# A minibinder on the sheet of a NIPSNAP protein

A phenylalanine stood out at this site, its ring presented from a loop beside a sheet rich in valines. It belonged to our target, a bacterial NIPSNAP domain-containing protein.

The target sequence was: MIVEVRTYTTKPGLRGRFLDFFKDEAVPLQLSLGIEIVGPFIDMEDADVFVWLRVFPSPAERDKMKEALYEGEKWKNELEAIAMPMLERYEVVVADVPDWFVNEMAVTHHRSNML

The starting minibinder, 87 residues long, was: DRDRERRRERARRAAFTARELLEFIAEVLMQVLAVPANGGSPEDYRFFLEKLHEAIQAYLRYRRRGRGRSPFRPERDPEFARRRDRI

Predicted complex (target, then binder):
């Protein structure tokens, strides 16, 4: 299982606007492609920062789903031009969660839309 | 020279703290995802989601300050263990 820890820094004052776009446009598109999302988590100390998590079943599924997203017409022709001007920067940490760790946690992996 | 040693010590603690927080974020995320599949309640879901939120805040403070171990120790909370073991 692949977990992406995504830390987004918006331009000053734009976090609320970005999160409206995120909720209304970015998340629904990704869910329609089968991508699992958890968050957003608001930084309580920095008004321009939030974190969100993206979960993929495997590296191969991650590559496939990310290609479908970023090479898709909705992203390329519409959403990228809305999102990128609002971002100052973002950082991604990619974690591989081995099956033994998941199994020891007594967890059955499932898709969730609980944002 | 003392400043260099202090910087080395901070960097060592920073690296361990960041890794511990990222590992715990992944652990709690697995609990959040497990609640529906293992018959957990909406209250269990909210509890683990709150723990995930707290872990993420600790990680953000760590990244911003680059110092010390986080005081966040949810594995020592008996309520965390009780809910985890139930699902």
């Amino acid at each position: 299982m692949i977990v992406e820890v995504r830390t987004y820094t918006t331009k000053p004052g734009l976090r609320g606007r970005f999160l409206d776009f995120f909720k209304d446009e970015a998340v629904p598109l990704q869910l329609s492609l089968g991508i699992e999302i958890v968050g957003p988590f608001i930084d309580m100390e920095d008004a321009d920062v939030f974190v969100w998590l993206r979960v993929f079943p495997s590296p191969a599924e991650r590559d496939k789903m990310k290609e479908a997203l970023y090479e898709g017409e909705k992203w390329k022709n519409e959403l990228e031009a809305i999102a990128m001007p609002m971002l100052e920067r973002y950082e991604v940490v990619v974690a591989d969660v081995p099956d033994w760790f998941v199994n020891e946690m007594a967890v059955t992996h499932h898709r969730s839309n609980m944002l | 020279d003392r400043d260099r040693e202090r910087r080395r010590e901070r960097a060592r603690r920073a690296a361990f703290t960041a890794r511990e927080l990222l590992e715990f974020i992944a652990e709690v995320l697995m609990q959040v995802l497990a609640v529906p599949a293992n018959g957990g309640s909406p209250e269990d879901y909210r509890f683990f989601l709150e723990k995930l939120h707290e872990a993420i805040q600790a990680y953000l403070r760590y990244r911003r300050r680059g110092r010390g171990r986080s005081p966040f120790r949810p594995e020592r909370d008996p309520e965390f263990a009780r809910r985890r073991d139930r699902i």

That ring, target Phe41, met Leu49, Leu52, His53 and Ile56 of the binder's third helix, while the second helix lay against the sheet. Every structure and every change in binding here was computed, and none was measured in a lab. Each mutant was made from the best design so far, the incumbent.

## The binder's tail and the helices on the sheet

We began with F24D/D77R. Neither Phe24 in the binder's second helix nor Asp77 in its long tail had a steady partner. The mutant was a better predicted binder and became the incumbent. The new side chains made no steady contact either, but the pose shifted: binder Ile87 reached target Tyr8, Tyr70 and Trp75, while binder Arg65 lost its salt bridge to target Glu45. The benefit was presumably indirect.

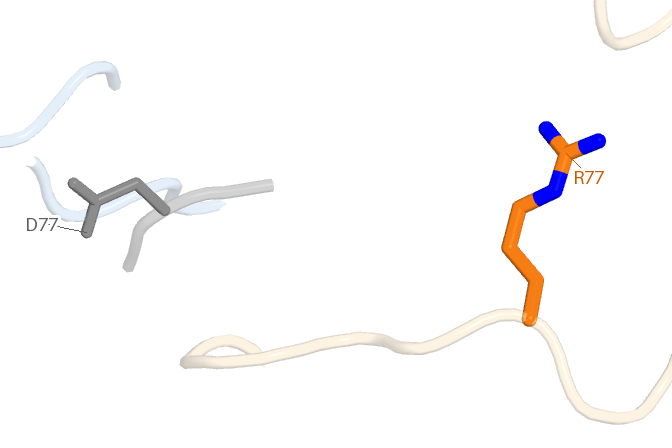
D77R, with the old binder laid onto the new pose, the old side chain gray and the new orange; target residues, blue in close-ups, were too distant to draw. These views use one predicted model apiece and draw its polar contacts as dashes; the discussion ignores those that don't recur across predictions.

In L52F/R86H, the original leucine lay against target Phe41 and Leu53, and the tail arginine made a backbone hydrogen bond to target Arg6 and a salt bridge to Glu80. This was a far poorer predicted binder, and it could not be placed reliably. Crowding by the ring or loss of the charge pair might have been responsible.

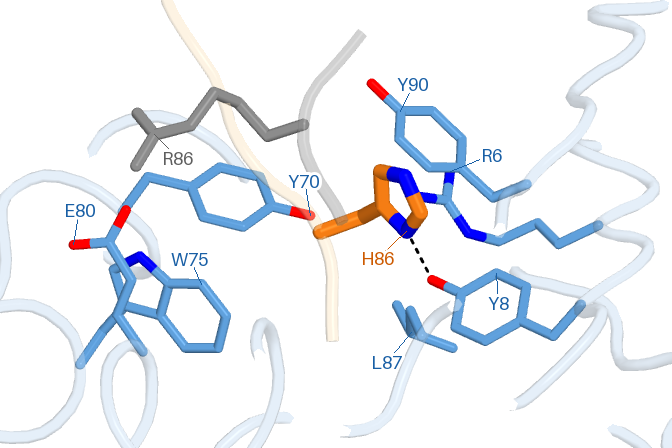
R86H among target residues including Arg6, Tyr70 and Glu80.

Next came L29I/Q57V. Binder Leu29 touched target Val3, Val38 and Leu53, while Gln57 hydrogen-bonded to the backbone of target Ile42 and Met44. A much poorer predicted binder resulted, with no dependable pose. Valine's side chain could not supply those bonds, and both beta-branched replacements may have suited their helices less well.

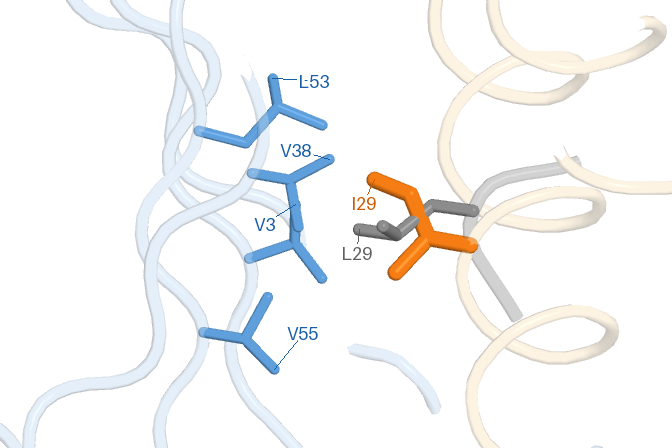
L29I beside target Val3, Val38, Leu53 and Val55.

L22Y/L52I replaced the leucine over target Val5 and Val93 and the one against Phe41 and Leu53. The pair made a far poorer predicted binder, of uncertain placement. Tyrosine added bulk and isoleucine moved a branch, so shape may have mattered at either patch.

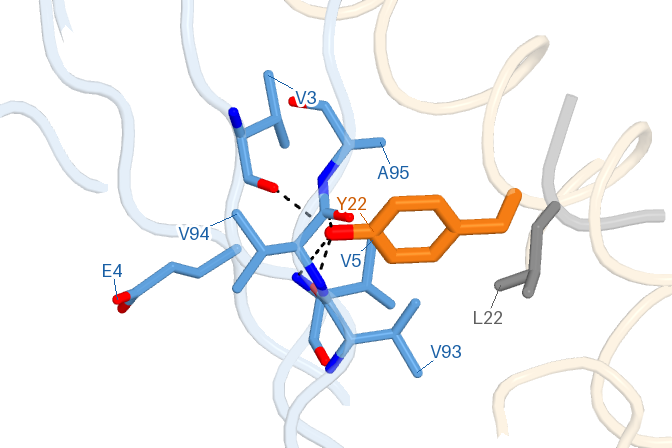
L22Y near target Val5, Val93 and their strand neighbours.

Y59H/R63H changed the third helix, where Tyr59 grazed target Val5, Thr7 and Val93, and Arg63 touched target Thr7 and paired with Glu91. This mutant was a much poorer predicted binder. Its pose was unresolved, but a short, mostly neutral histidine probably could not sustain the salt bridge.

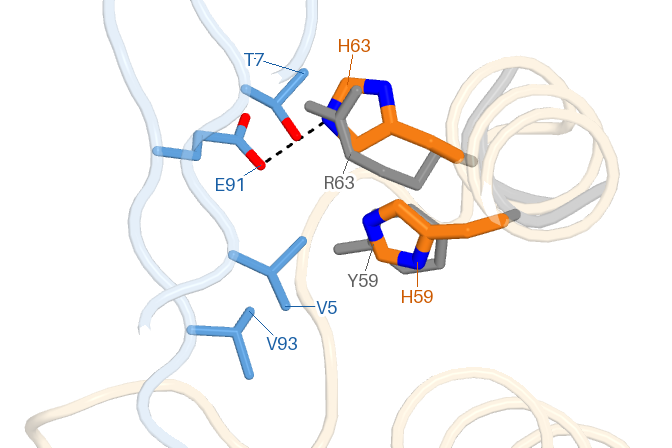
R63H and Y59H with target Val5, Thr7, Glu91 and Val93.

L52F/I87V revisited the leucine beside target Phe41 and shortened the terminal isoleucine, which nestled among target Tyr8, Trp75, Ala83, Met84, Leu87 and Tyr90. It proved a far poorer predicted binder, without a trustworthy pose. The recurrence of L52F cast suspicion on that ring, although it was never tested alone.

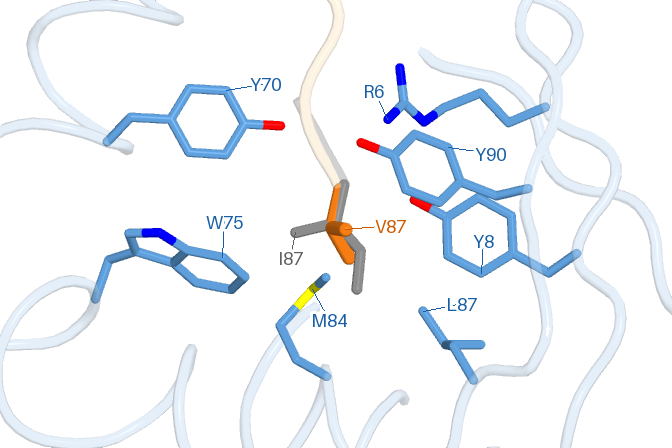
I87V among target residues including Tyr8, Trp75, Met84 and Tyr90.

## The third helix and the acidic rim

With F48T/Q57L, the binder gave up a ring touching target His109 and the amide bonded to the backbone of target Ile42 and Met44. The result was a much poorer predicted binder that found no convincing position. Both mutants lacking Gln57 had fared badly, suggesting a role for its hydrogen bonds without isolating it.

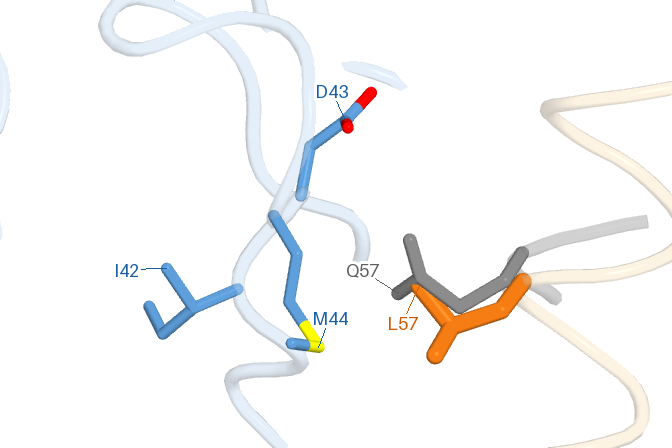
Q57L beside target Ile42, Asp43 and Met44.

L49M/R63E altered a leucine on target Phe41 and reversed the charge facing target Glu91. It too was a far poorer predicted binder. No reliable contacts could be read, though repulsion between the glutamates was a plausible cause.

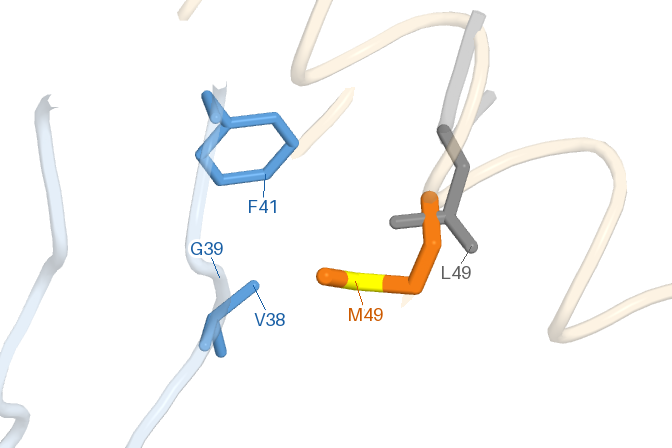
L49M near target Val38, Gly39 and Phe41, with the mutant laid onto the earlier design's pose.

Before L22M/R61Y, binder Leu22 rested on target Val5 and Val93, and Arg61 only brushed target Glu45. These replacements gave a much poorer predicted binder. Methionine still reached the same valines, and tyrosine had no steady partner. Such modest contact changes did not explain so large a drop.

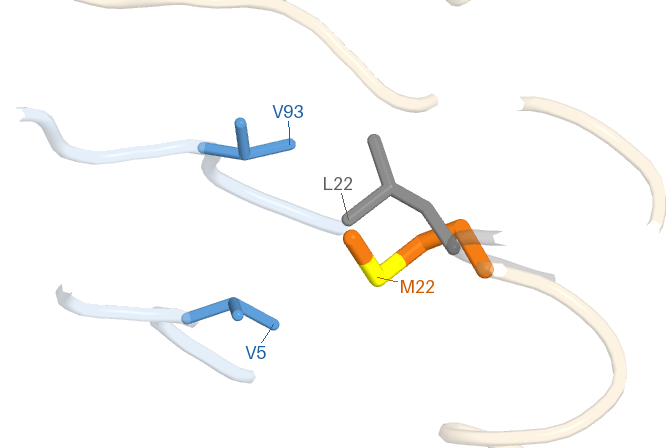
L22M against target Val5 and Val93.

R61Y/R63I/R64A removed a cluster of binder arginines: Arg61 near target Glu45, Arg63 paired with target Glu91, and Arg64 paired with target Asp43 and Glu45. What emerged was a far poorer predicted binder with no settled pose. The target's acidic rim had probably lost the positive charge that complemented it.

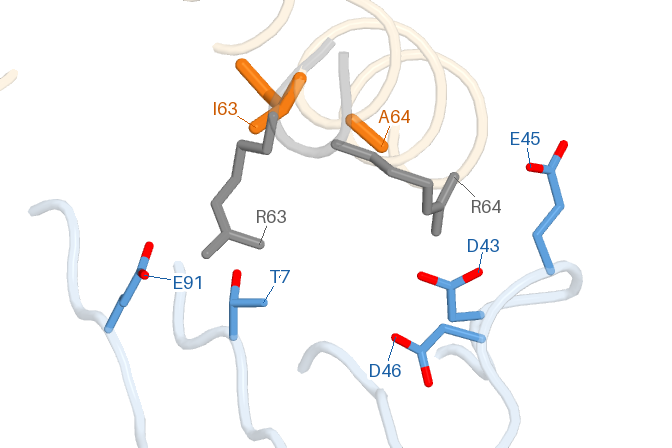
R64A and R63I with target Thr7, Asp43, Glu45, Asp46 and Glu91.

N38S/R63E/R64V changed an asparagine just touching target Ala106, along with the arginines bridging to target Glu91, Asp43 and Glu45. Again we had a much poorer predicted binder, its placement doubtful. Every mutant lacking Arg63 had gone this way, consistent with a need for its charge, though each carried other replacements.

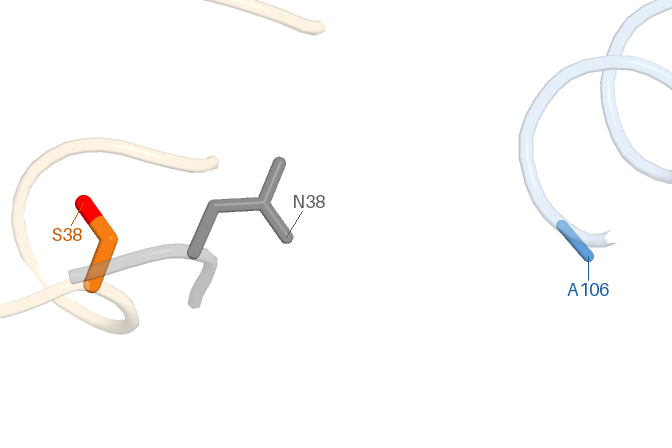
N38S beside target Ala106.

## The target's C-terminal stretch and the pocket at the binder's tip

In Q31R/F72D, the second helix's glutamine skimmed target Met105 and His109, and the tail's phenylalanine had no steady contact. This mutant was a better predicted binder and took over as incumbent. Arg31 hydrogen-bonded to the backbone of target Met105 and lay against His109, while binder Asp72 stayed free. Binder Phe80 also gained contact with target Val93, and binder Arg83 bonded backbone to backbone with target Val92. Arginine's reach may have helped, as may removing an unpartnered hydrophobic ring.

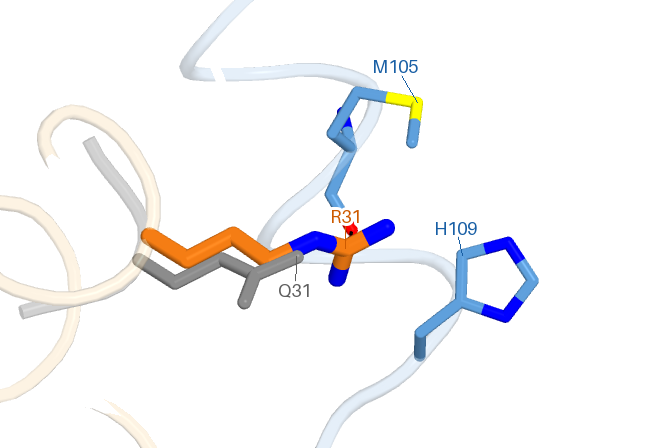
Q31R with target Met105 and His109.

E43Q/D85L combined a binder glutamate that had no steady partner with a busy tail aspartate. Asp85 formed salt bridges to target Arg6, Arg62 and Lys66, made a backbone hydrogen bond to Tyr90 and touched Val92, all near the like-charged Glu4. The mutant was a far poorer predicted binder. Gln43 remained free, Leu85 merely grazed target Tyr90, and the pose shifted, undoing the recent contacts of binder Phe80 and Arg83. Leucine probably suited these charged surroundings badly.

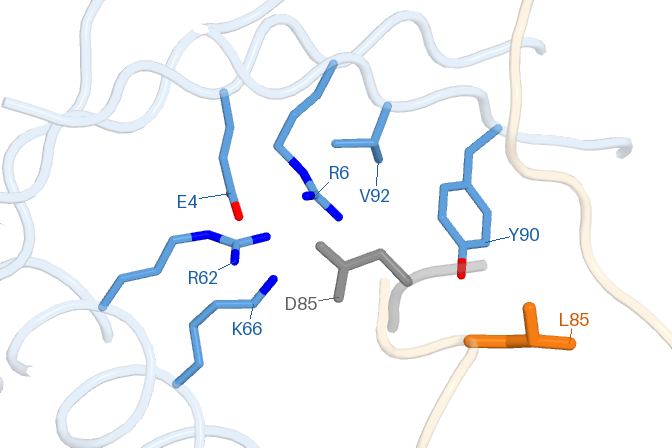
D85L among target Glu4, Arg6, Arg62, Lys66, Tyr90 and Val92.

Y59L/I87Y exchanged the tyrosine skimming target Val5, Thr7 and Val93 and the isoleucine in the target's Trp75 pocket. A much poorer predicted binder came back, lacking a credible pose. Tyrosine may have been too large for the pocket, although Y59L could also have contributed.

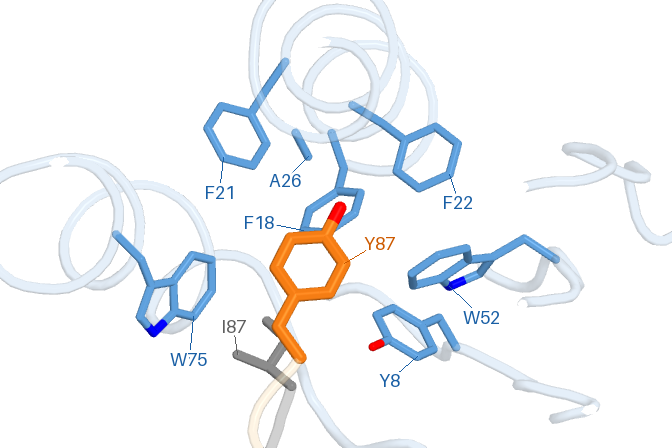
I87Y with target residues including Tyr8, Phe18, Trp52 and Trp75.

A26V/L49M/I87P involved light contacts from binder Ala26 to target Val97 and from binder Leu49 to target Phe41, plus that same pocket isoleucine. Together they made a better predicted binder, and all were carried forward. Val26 settled against target Val97, Met49 spanned target Val38 and Phe41, and Pro87 kept target Trp75, Met84 and Tyr90 and the backbone bond to Tyr70. Binder Arg31, Asn38 and Phe47 gained contacts with target Met114, Ala106 and Arg111, respectively. Fuller helix packing was a likely reason, though no single replacement could be credited.

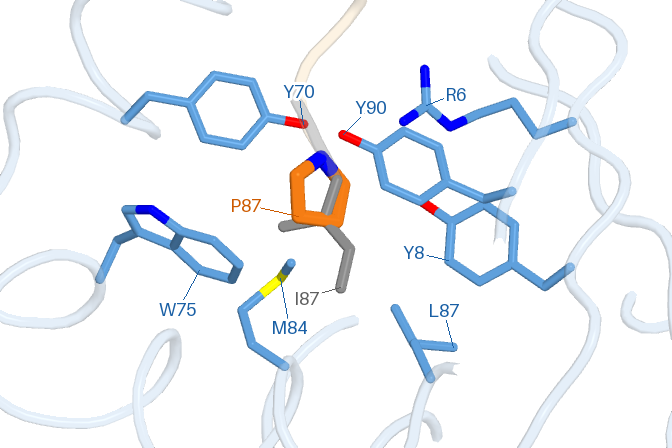
I87P among target residues including Tyr70, Trp75, Met84 and Tyr90.

## The flanks of the interface

F80L/R82A trimmed the tail, where Phe80 touched target Val93 and Ala95, and Arg82 lay against target Glu91. The mutant was about as good a predicted binder as the incumbent, which stayed. Neither new side chain held a contact, but binder Glu75 gained a salt bridge to target Arg89, perhaps compensating.

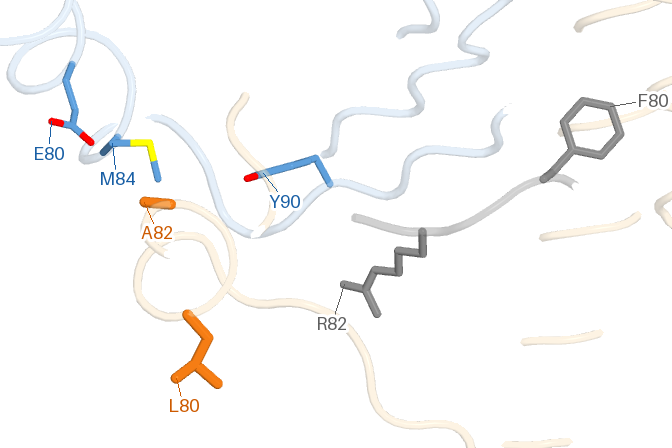
R82A and F80L with target Glu80, Met84 and Tyr90, the old binder laid onto the new pose.

F48H/D85Q replaced the ring against target His109, Arg111 and Met114 and the aspartate bridging to target Arg6, Arg62 and Lys66. It was a comparable predicted binder and was not adopted. His48 had no steady partner, and binder Leu22, Arg31 and Phe47 lost some packing. Gln85 gave up the salt bridges but kept target Tyr90 and Val92. Set beside D85L, this suggested that polarity and backbone placement mattered more here than charge.

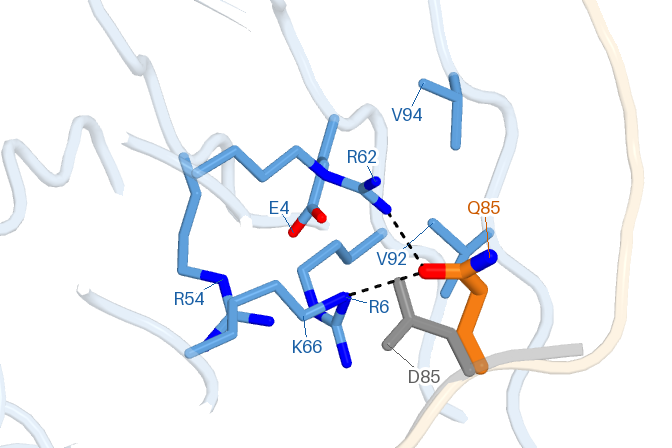
D85Q among target residues including Arg6, Arg62, Lys66 and Val92.

In E27A/D44I, the glutamate had rested on target Phe101 and Met105, and the aspartate had brushed Arg111. Neither a clearly better nor a poorer predicted binder resulted, so the incumbent remained. Ala27 only grazed target Met105, Ile44 had no steady contact, and the pose shifted, shedding contacts with target Ala106, Arg111 and Met114. Those outer contacts appeared dispensable.

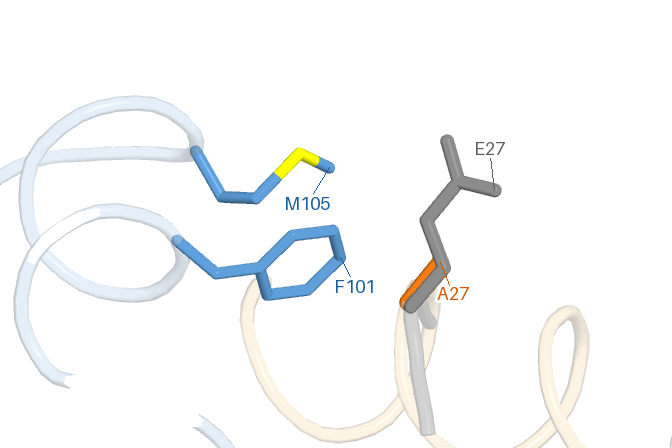
E27A beside target Phe101 and Met105.

R4P/N38A/D44E changed an unengaged arginine in the first helix, the asparagine that bonded to target Ala106's backbone and touched His109, and the aspartate near target Arg111. As a predicted binder it was roughly level with the incumbent, and it was set aside. Pro4 and Ala38 had no steady partners, Glu44 skimmed target Asn113, and some packing against target Arg111 and Met114 disappeared. This flank again seemed tolerant.

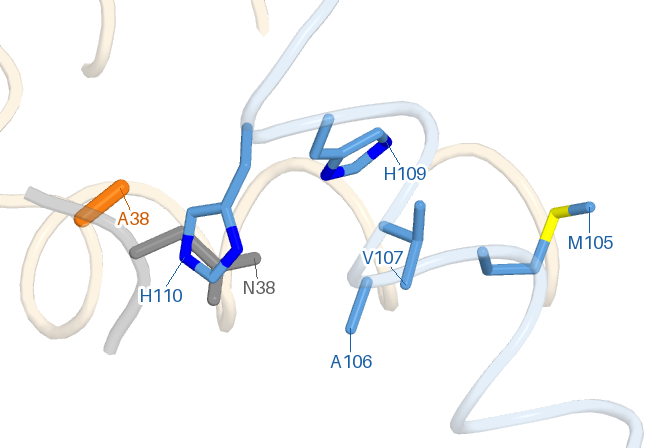
N38A near target residues including Met105, Ala106 and His109.

## What this surface asked of a binder

The overall best was the incumbent established by A26V/L49M/I87P. Carrying F24D/A26V/Q31R/L49M/F72D/D77R/I87P in all, it was a far better predicted binder than the start, with a confidently modelled interface.

Its sequence was: DRDRERRRERARRAAFTARELLEDIVEVLMRVLAVPANGGSPEDYRFFMEKLHEAIQAYLRYRRRGRGRSPDRPERRPEFARRRDRP

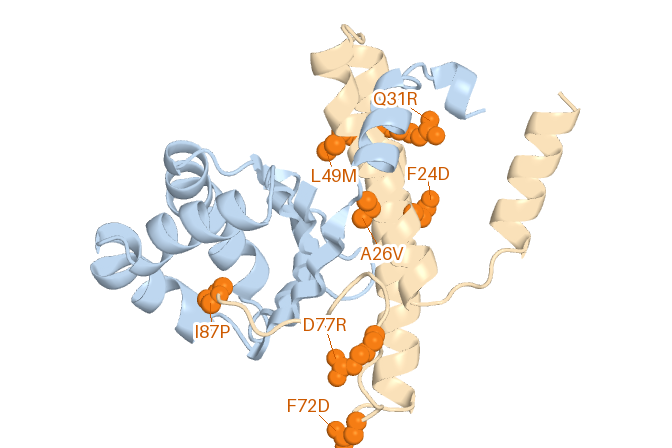
The whole final complex, with the target pale blue, the binder pale orange and side chains that differed from the start as orange spheres.

Because replacements always came in groups, the lessons for single positions remained inferences. The predictions favored a closely fitted hydrophobic centre: binder Leu22, Val26, Leu29 and Leu33 on the sheet's valines, and binder Met49, Leu52, His53 and Ile56 around target Phe41. Beside it, they favored Gln57 to hydrogen-bond with the target's loop backbone, and positive Arg63 and Arg64 facing target Glu91, Asp43 and Glu45. Binder Arg31 offered reach toward target Met105, while contacts farther out were more negotiable.

In the tail, they favored backbone pairing with target Val92 and Val94, a polar residue at binder position 85, and proline or isoleucine at 87 against target Trp75. The changes to avoid, on these predictions, were reshaping binder Leu22, Leu29 or Leu52, putting hydrophobic side chains at 57 or 85, placing a large ring at 87, and removing or reversing the positive charge along the target's acidic rim.